# Fitting a minibinder to a RelE/ParE family toxin

The target is a type II toxin-antitoxin system toxin of the RelE/ParE family, from Capnocytophaga canimorsus. Its binding site spans strand residues, neighbouring loops and the start of a helix.

Target sequence: MSRLVVWTRIAENELYNSLDYWMKHNKSSVYSNKVFSSVQANLKLLIKNPYLGSPFRYAGVRRFTIMKRFSLYYYFDDDYLYIVHFWDNSRDLENF

Starting 78-residue binder: MTVKEFIKYLKEKFPDAKELVEKVEEEMKEYEGDPELDKGIIARIYVNGLVDESGLSEKEKKEVKKEVKEFVKELVSQ

Folding the sequences together gives this model.
Amino acid sequence: MSRLVVWTRIAENELYNSLDYWMKHNKSSVYSNKVFSSVQANLKLLIKNPYLGSPFRYAGVRRFTIMKRFSLYYYFDDDYLYIVHFWDNSRDLENF
Amino acid sequence: MTVKEFIKYLKEKFPDAKELVEKVEEEMKEYEGDPELDKGIIARIYVNGLVDESGLSEKEKKEVKKEVKEFVKELVSQ
């Protein structure tokens, strides 16, 4: 059984804003494309084994770190993997 | 059904969980402008977390969690 990925608007905006930030900061899309590709690749792992992330704060919410910098925060059931935040780990967790 | 309407439904169906659901309702005010799917997923996380820490019977915990799960699944399918 494979899960479908569902992005909240919040998480989708956080990803988009992060990709845009790095594109503007670097004056190039190369790093942002790498981040996007890494997110997609790791989502393929998580839909098969959502326990790869670590438990985080709230019951059932897990965190999975990508490229040693970004975190996917997600919740899941048998049918879906829900992405609730995408975060740069240098930022305050209070923003979650 | 909106998340706001669903929260009211939970209060009516599970009166022993009323205080818990009211806490969820208060927390959800921060998300009032968000899409219904976002609010539903967030509400489910709050409900499940508070239910696990509650003094509700195990049967009632299961029933509340089931209702919220089914509601969120309906939102996803829209």
């Amino acid at each position: 059984m494979s899960r479908l990925v569902v992005w909240t608007r919040i998480a989708e905006n956080e990803l988009y804003n992060s990709l845009d930030y790095w594109m503007k900061h670097n004056k190039s899309s190369v790093y942002s494309n790498k981040v996007f590709s890494s997110v997609q690749a790791n989502l393929k792992l998580l839909i098969k084994n959502p326990y790869l992330g670590s438990p985080f704060r709230y019951a059932g919410v897990r965190r999975f770190t990508i490229m040693k910098r970004f975190s996917l925060y997600y919740y899941f059931d048998d049918d879906y993997l829900y992405i609730v935040h995408f975060w740069d780990n240098s930022r305050d967790l209070e923003n979650f | 059904m909106t998340v706001k309407e669903f929260i009211k439904y939970l209060k009516e169906k599970f009166p022993d969980a009323k205080e818990l659901v009211e806490k969820v309702e208060e927390e959800m005010k921060e998300y009032e402008g968000d899409p219904e799917l976002d609010k539903g997923i967030i509400a489910r996380i709050y409900v499940n977390g508070l239910v696990d820490e509650s003094g509700l019977s195990e049967k009632e915990k299961k029933e509340v969690k089931k209702e919220v799960k089914e509601f969120v699944k309906e939102l996803v399918s829209q």

All structures here are computed, and so is every verdict on whether binding rises, falls or holds steady. Each variant is built from and compared with the parent, the best design so far. Mutations are always in the binder.

## The target's helix start and nearby strands

What do P35I and D38Q do?

Result: The modelled interaction gets much weaker, with no reliable pose. In the parent, Pro35 rests on target Arg9, while Asp38 hydrogen-bonds to the backbone of target Arg9 and Ile10. Aspartate suits the exposed amides at a helix start; longer, neutral glutamine may not.

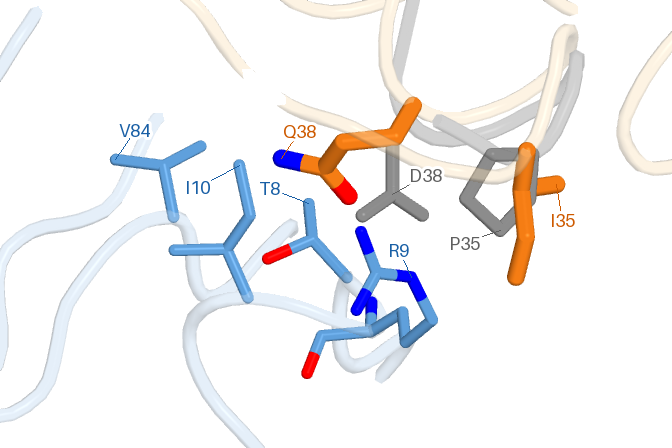
D38Q and P35I overlaid on the parent's pose near target Arg9 and Ile10, with old side chains gray, new ones orange and target residues blue. Only one of the repeated predictions is pictured each time, with dashes for its possible hydrogen bonds; the text follows the consensus of the predictions, so the two can differ.

How about I41A with K73D?

Result: Predicted binding falls sharply, and the placement becomes uncertain. Ile41, in helix 3, lies against target Tyr82; Lys73, in helix 4, forms a salt bridge with target Asp79. Alanine offers less surface, and aspartate could turn attraction into repulsion.

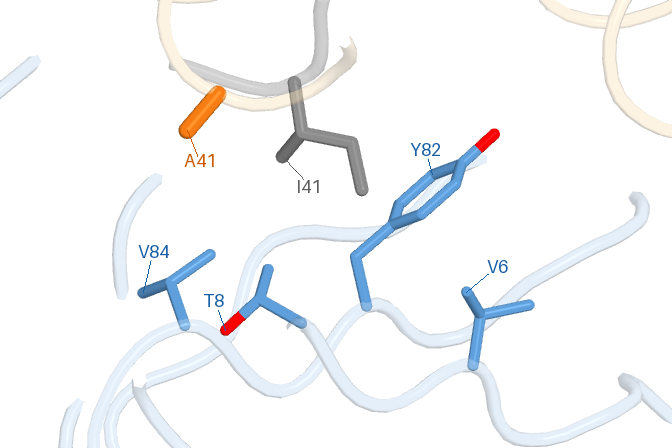
I41A overlaid on the parent's pose near target Tyr82.

What follows from Y46L and K69I?

Result: The computed interaction is far weaker, and no dependable complex emerges. Tyr46 only grazes target Tyr58, but Lys69 leans on target Asp77, where isoleucine would offer no complementary charge.

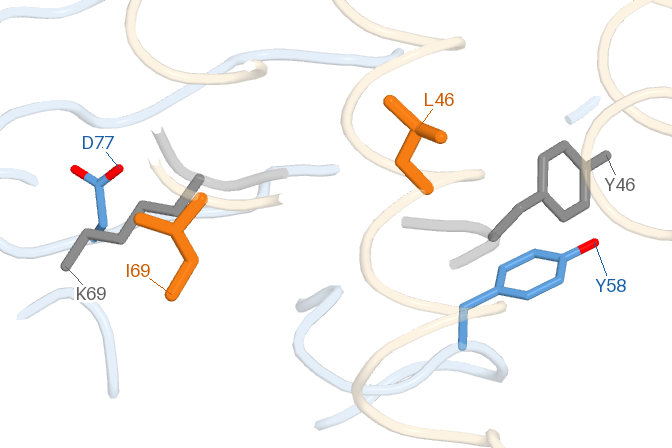
K69I and Y46L overlaid on the parent's pose near target Asp77 and Tyr58.

And D38Q alongside R44Q?

Result: Modelled binding weakens greatly, leaving the pose unresolved. Besides altering Asp38, this removes the charge behind Arg44's salt bridge from helix 3 to target Asp77. Either change could be responsible.

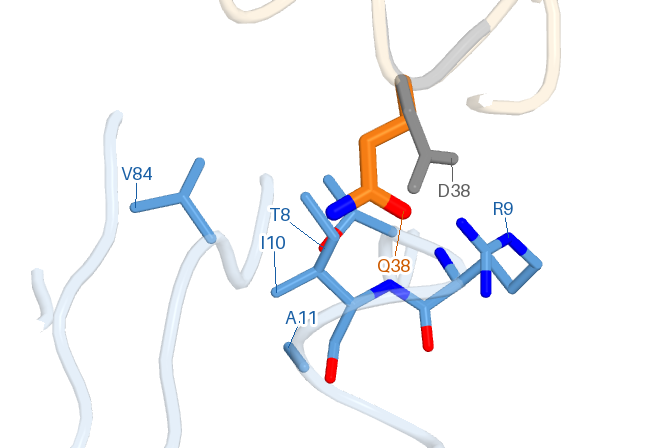
D38Q overlaid on the parent's pose near target Thr8, Arg9 and Ile10.

## Helix 3 and the target's sheet

What happens with I45W and V76L?

Result: The predicted interaction is much weaker, without a trustworthy pose. Ile45 nestles among target Tyr58, Val61 and Tyr75, and helix 4's Val76 meets target Tyr80. Both replacements are hydrophobic but larger, so crowding is plausible.

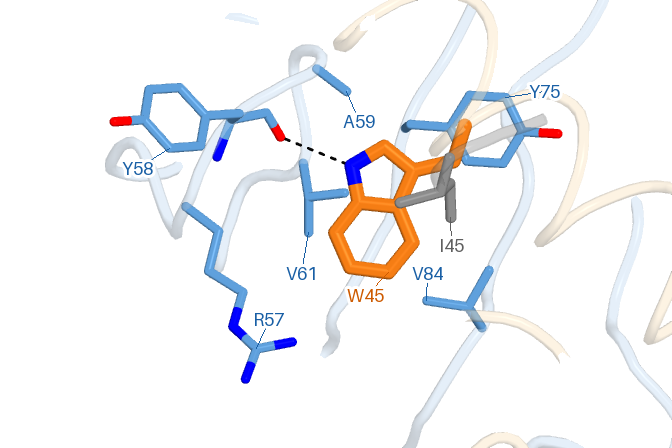
I45W near target Tyr58, Val61 and Tyr75.

Where do D38H and I45M lead?

Result: Computed binding drops steeply, and the binder cannot be placed reliably. Histidine lacks the carboxylate that Asp38 presents to the target backbone, while flexible methionine may fill Ile45's niche less snugly.

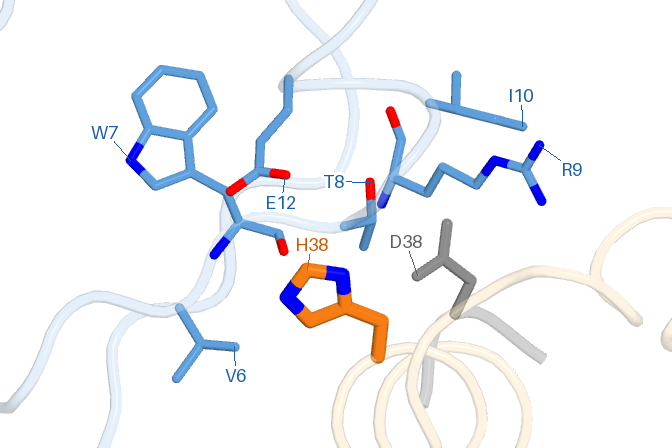
D38H near target Thr8, Arg9 and Ile10.

What about D38N with I41F?

Result: The modelled interaction weakens considerably, with no settled arrangement. Asparagine keeps Asp38's size but trades an acceptor oxygen for a donor group. Phenylalanine may also be too bulky where Ile41 meets target Tyr82.

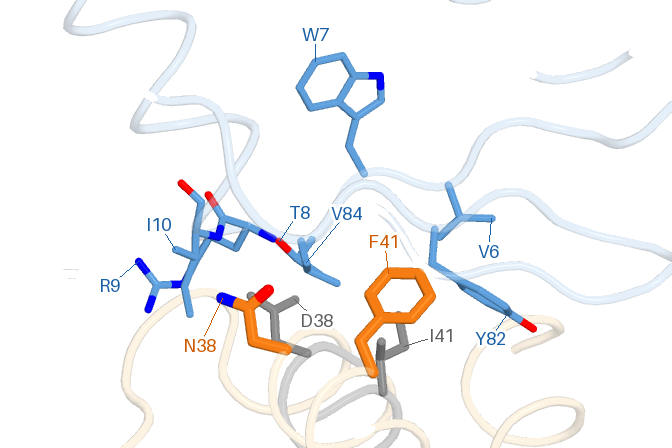
I41F and D38N overlaid on the parent's pose near target Tyr82, Arg9 and Ile10.

How do I45N and K73R fare?

Result: Predicted binding is far weaker, and the pose is doubtful. Arginine could in principle keep the bridge to target Asp79, so suspicion falls on polar asparagine in Ile45's hydrophobic surroundings, though neither is tested alone.

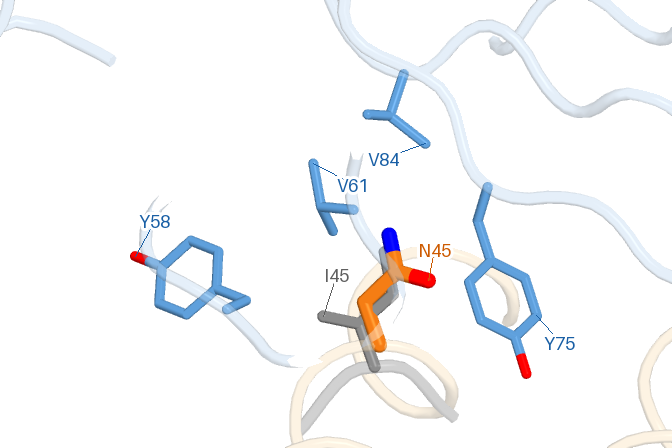
I45N near target Tyr58, Val61 and Tyr75.

## Acidic positions in and beside the interface

What comes of R44G and D52K?

Result: The modelled interaction gets weaker. Glycine loses Arg44's packing on target Tyr75 and its bridge to target Asp77, and may loosen helix 3. Lys52 makes no lasting contact where loop residue Asp52 brushed target Ala59. Lys69 also loses touch with target Asp77.

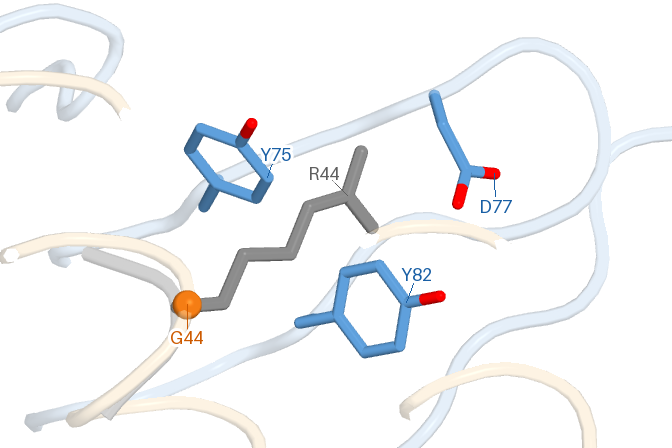
R44G near target Tyr75, Asp77 and Tyr82.

What if the mutations are D52P and V72P?

Result: Computed binding becomes much weaker, with no credible pose. Asp52 is peripheral, but Val72 presses on target Tyr82 from helix 4. Proline lacks the backbone hydrogen a helix needs, so it may distort this contact.

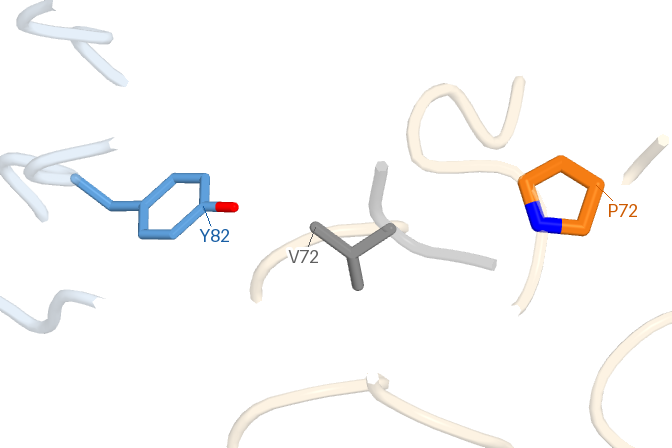
V72P overlaid on the parent's pose near target Tyr82.

How does D34P combine with D38L?

Result: The predicted interaction suffers a large loss, and the docking is uncertain. Loop residue Asp34 only skims target Ile10. The likelier problem is leucine, whose side chain cannot make Asp38's hydrogen bonds.

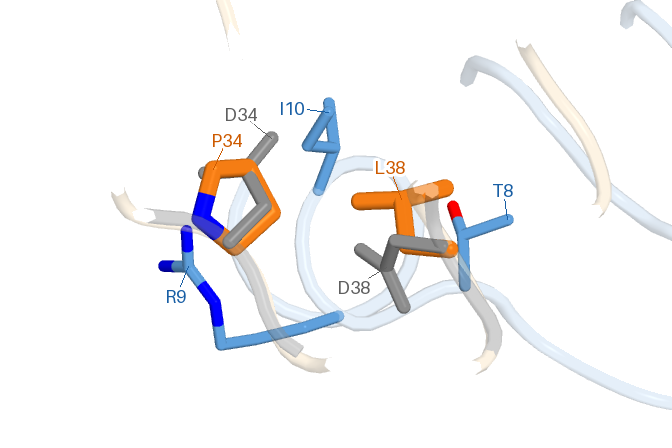
D38L and D34P overlaid on the parent's pose near target Arg9 and Ile10.

And D38Y paired with K73H?

Result: Modelled binding weakens sharply, without a well-defined complex. Tyrosine puts a large ring where Asp38 approaches the target backbone, and mostly neutral histidine is unlikely to keep Lys73's salt bridge. This pair cannot separate the effects.

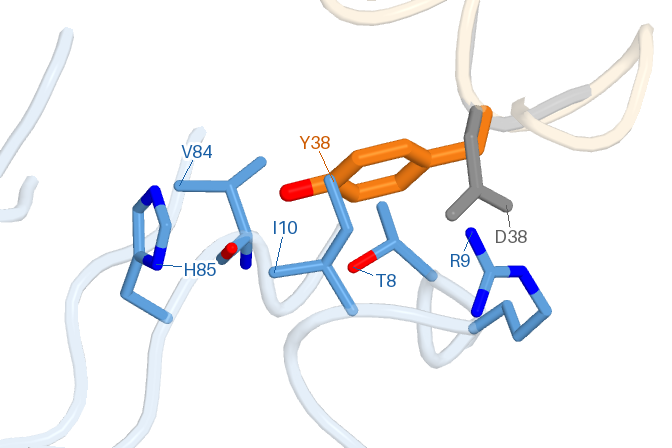
D38Y overlaid on the parent's pose near target Thr8, Arg9 and Ile10.

## Target Tyr75 and the binder's outskirts

What is the effect of K8E and N48D?

Result: The modelled interaction gets much stronger, and this variant becomes the parent. In helix 3, Asp48 keeps Asn48's hydrogen bond to target Tyr75 and now packs against it too. A carboxylate may be the better partner for that hydroxyl. Binder position 8, in helix 1, has no persistent target contact before or after, but an indirect contribution remains possible.

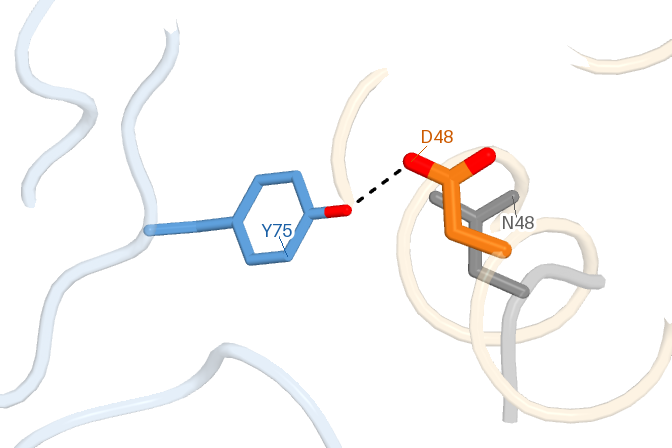
N48D beside target Tyr75.

What about Y9F together with D34S?

Result: Predicted binding gets stronger, so both mutations carry forward. Binder position 9, in helix 1, still makes no steady target contact, and Ser34 skims target Ile10 just as Asp34 did. The contacts do not explain the gain.

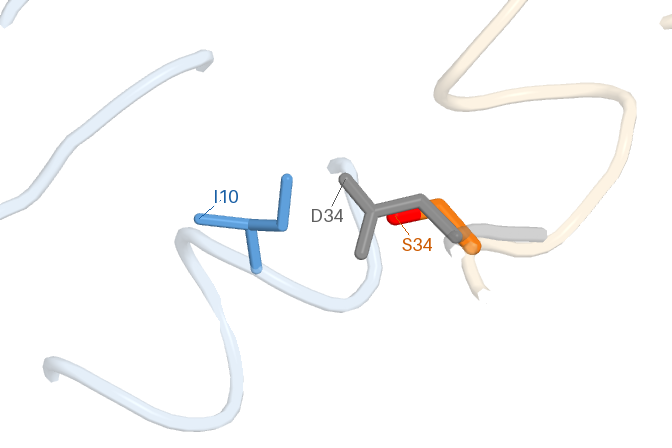
D34S beside target Ile10.

## Helices 3 and 4 across the site

How does this parent respond to D38F and I45N?

Result: The computed interaction is far weaker, with no reliable placement. Phenylalanine cannot supply Asp38's hydrogen bonds, and asparagine is probably a poor substitute for Ile45 against target Val61 and Tyr75.

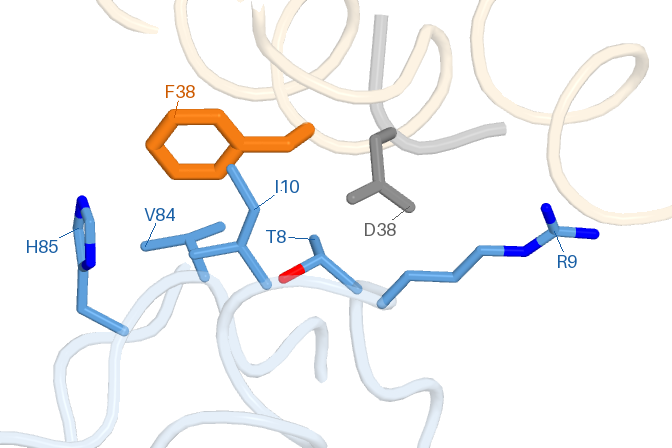
D38F near target Thr8, Arg9 and Ile10.

What do K69N and V72Y bring?

Result: Modelled binding falls a long way, and the pose is unclear. Asparagine shortens and neutralizes the side chain beside target Asp77, while tyrosine may overfill Val72's space against target Tyr82.

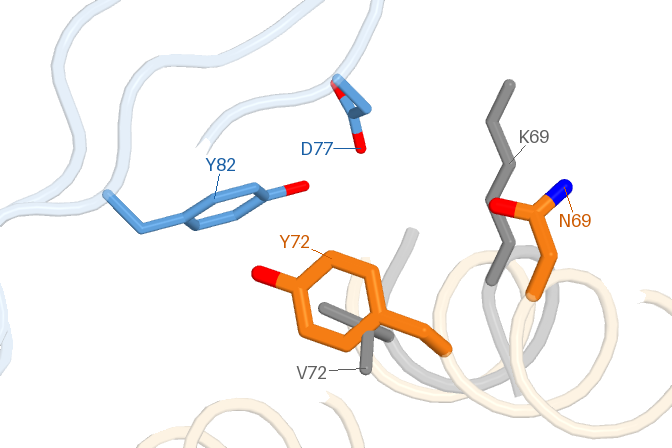
V72Y and K69N near target Tyr82 and Asp77.

What happens when D38N joins V76R?

Result: The predicted interaction gets much weaker, and no convincing complex forms. Val76 sits against target Val6 and Tyr80 in this parent, an awkward spot for a long, charged arginine. Losing Asp38's carboxylate may matter as well.

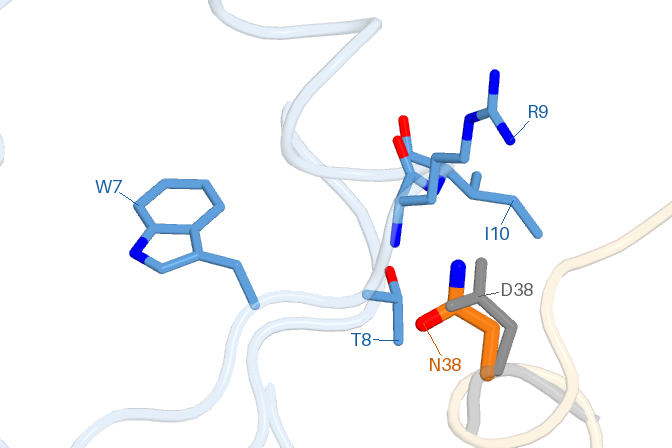
D38N overlaid on the parent's pose near target Arg9 and Ile10.

Where do R44M and K73H take the design?

Result: The modelled interaction gets stronger, making this the new parent. Met44 gives up Arg44's salt bridge to target Asp77 and hydrogen bond to target Tyr82, but packs against target Tyr75 and Tyr82. Lys73 had only fleeting contact with target Asp79 in the parent; His73 packs on target Asp79 and Tyr80 and hydrogen-bonds to target Asp77 and Tyr82. Ile41 also gains contact with target Thr8.

The mutations may cooperate, with histidine taking over arginine's polar partners while methionine covers the rings. K73H's earlier pairing with D38Y evidently says little about histidine alone.

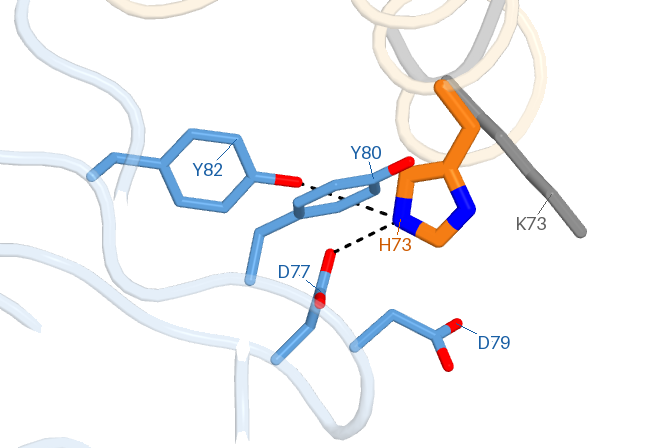
K73H among target Asp77, Asp79, Tyr80 and Tyr82.

What is the outcome of D38N with V76T?

Result: Computed binding weakens greatly, leaving no trustworthy pose. Both changes preserve approximate shape, but asparagine removes the charge facing the target backbone and threonine brings a hydroxyl to target Val6 and Tyr80. Shape alone seems insufficient at one or both positions.

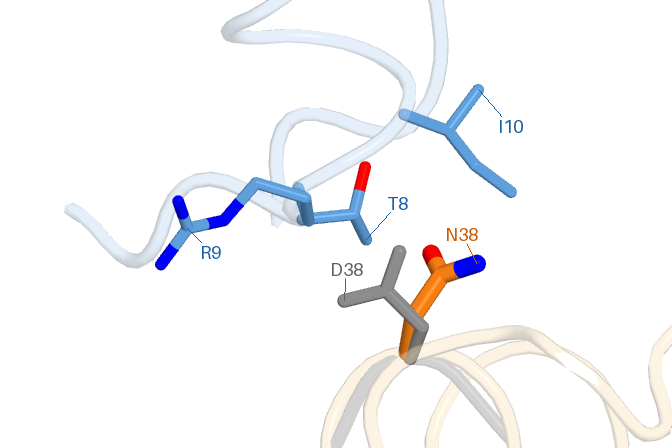
D38N overlaid on the parent's pose near target Thr8, Arg9 and Ile10.

## What this target wants from a binder

The best design carries K8E, Y9F, D34S, R44M, N48D and K73H. Its predicted binding is much stronger than the starting design's, and its interface is modelled with confidence.

Final sequence: MTVKEFIEFLKEKFPDAKELVEKVEEEMKEYEGSPELDKGIIAMIYVDGLVDESGLSEKEKKEVKKEVKEFVHELVSQ

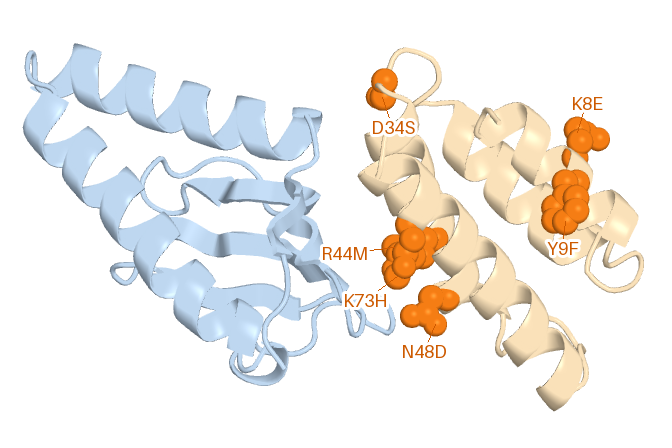
The final complex, with the target pale blue, the binder pale orange and side chains that differ from the start as orange spheres.

The predictions favor a short carboxylate at binder position 38, facing the backbone of target Arg9 and Ile10. Every variant replacing it is predicted to bind far more weakly, although each also carries another mutation.

Across the sheet, they favor compact hydrophobic side chains: Ile41 and Val72 on target Tyr82, Ile45 on target Val61 and Tyr75, and Val76 on target Val6 and Tyr80. Around these, they favor Asp48 bonding to target Tyr75, Lys69 beside target Asp77, and Met44 on the tyrosines combined with His73 bonding to target Asp77 and Tyr82.

On the same paired evidence, the predictions argue against bulky rings or polar groups at the compact hydrophobic positions, glycine or proline at helical contacts, and negative charge facing target Asp79.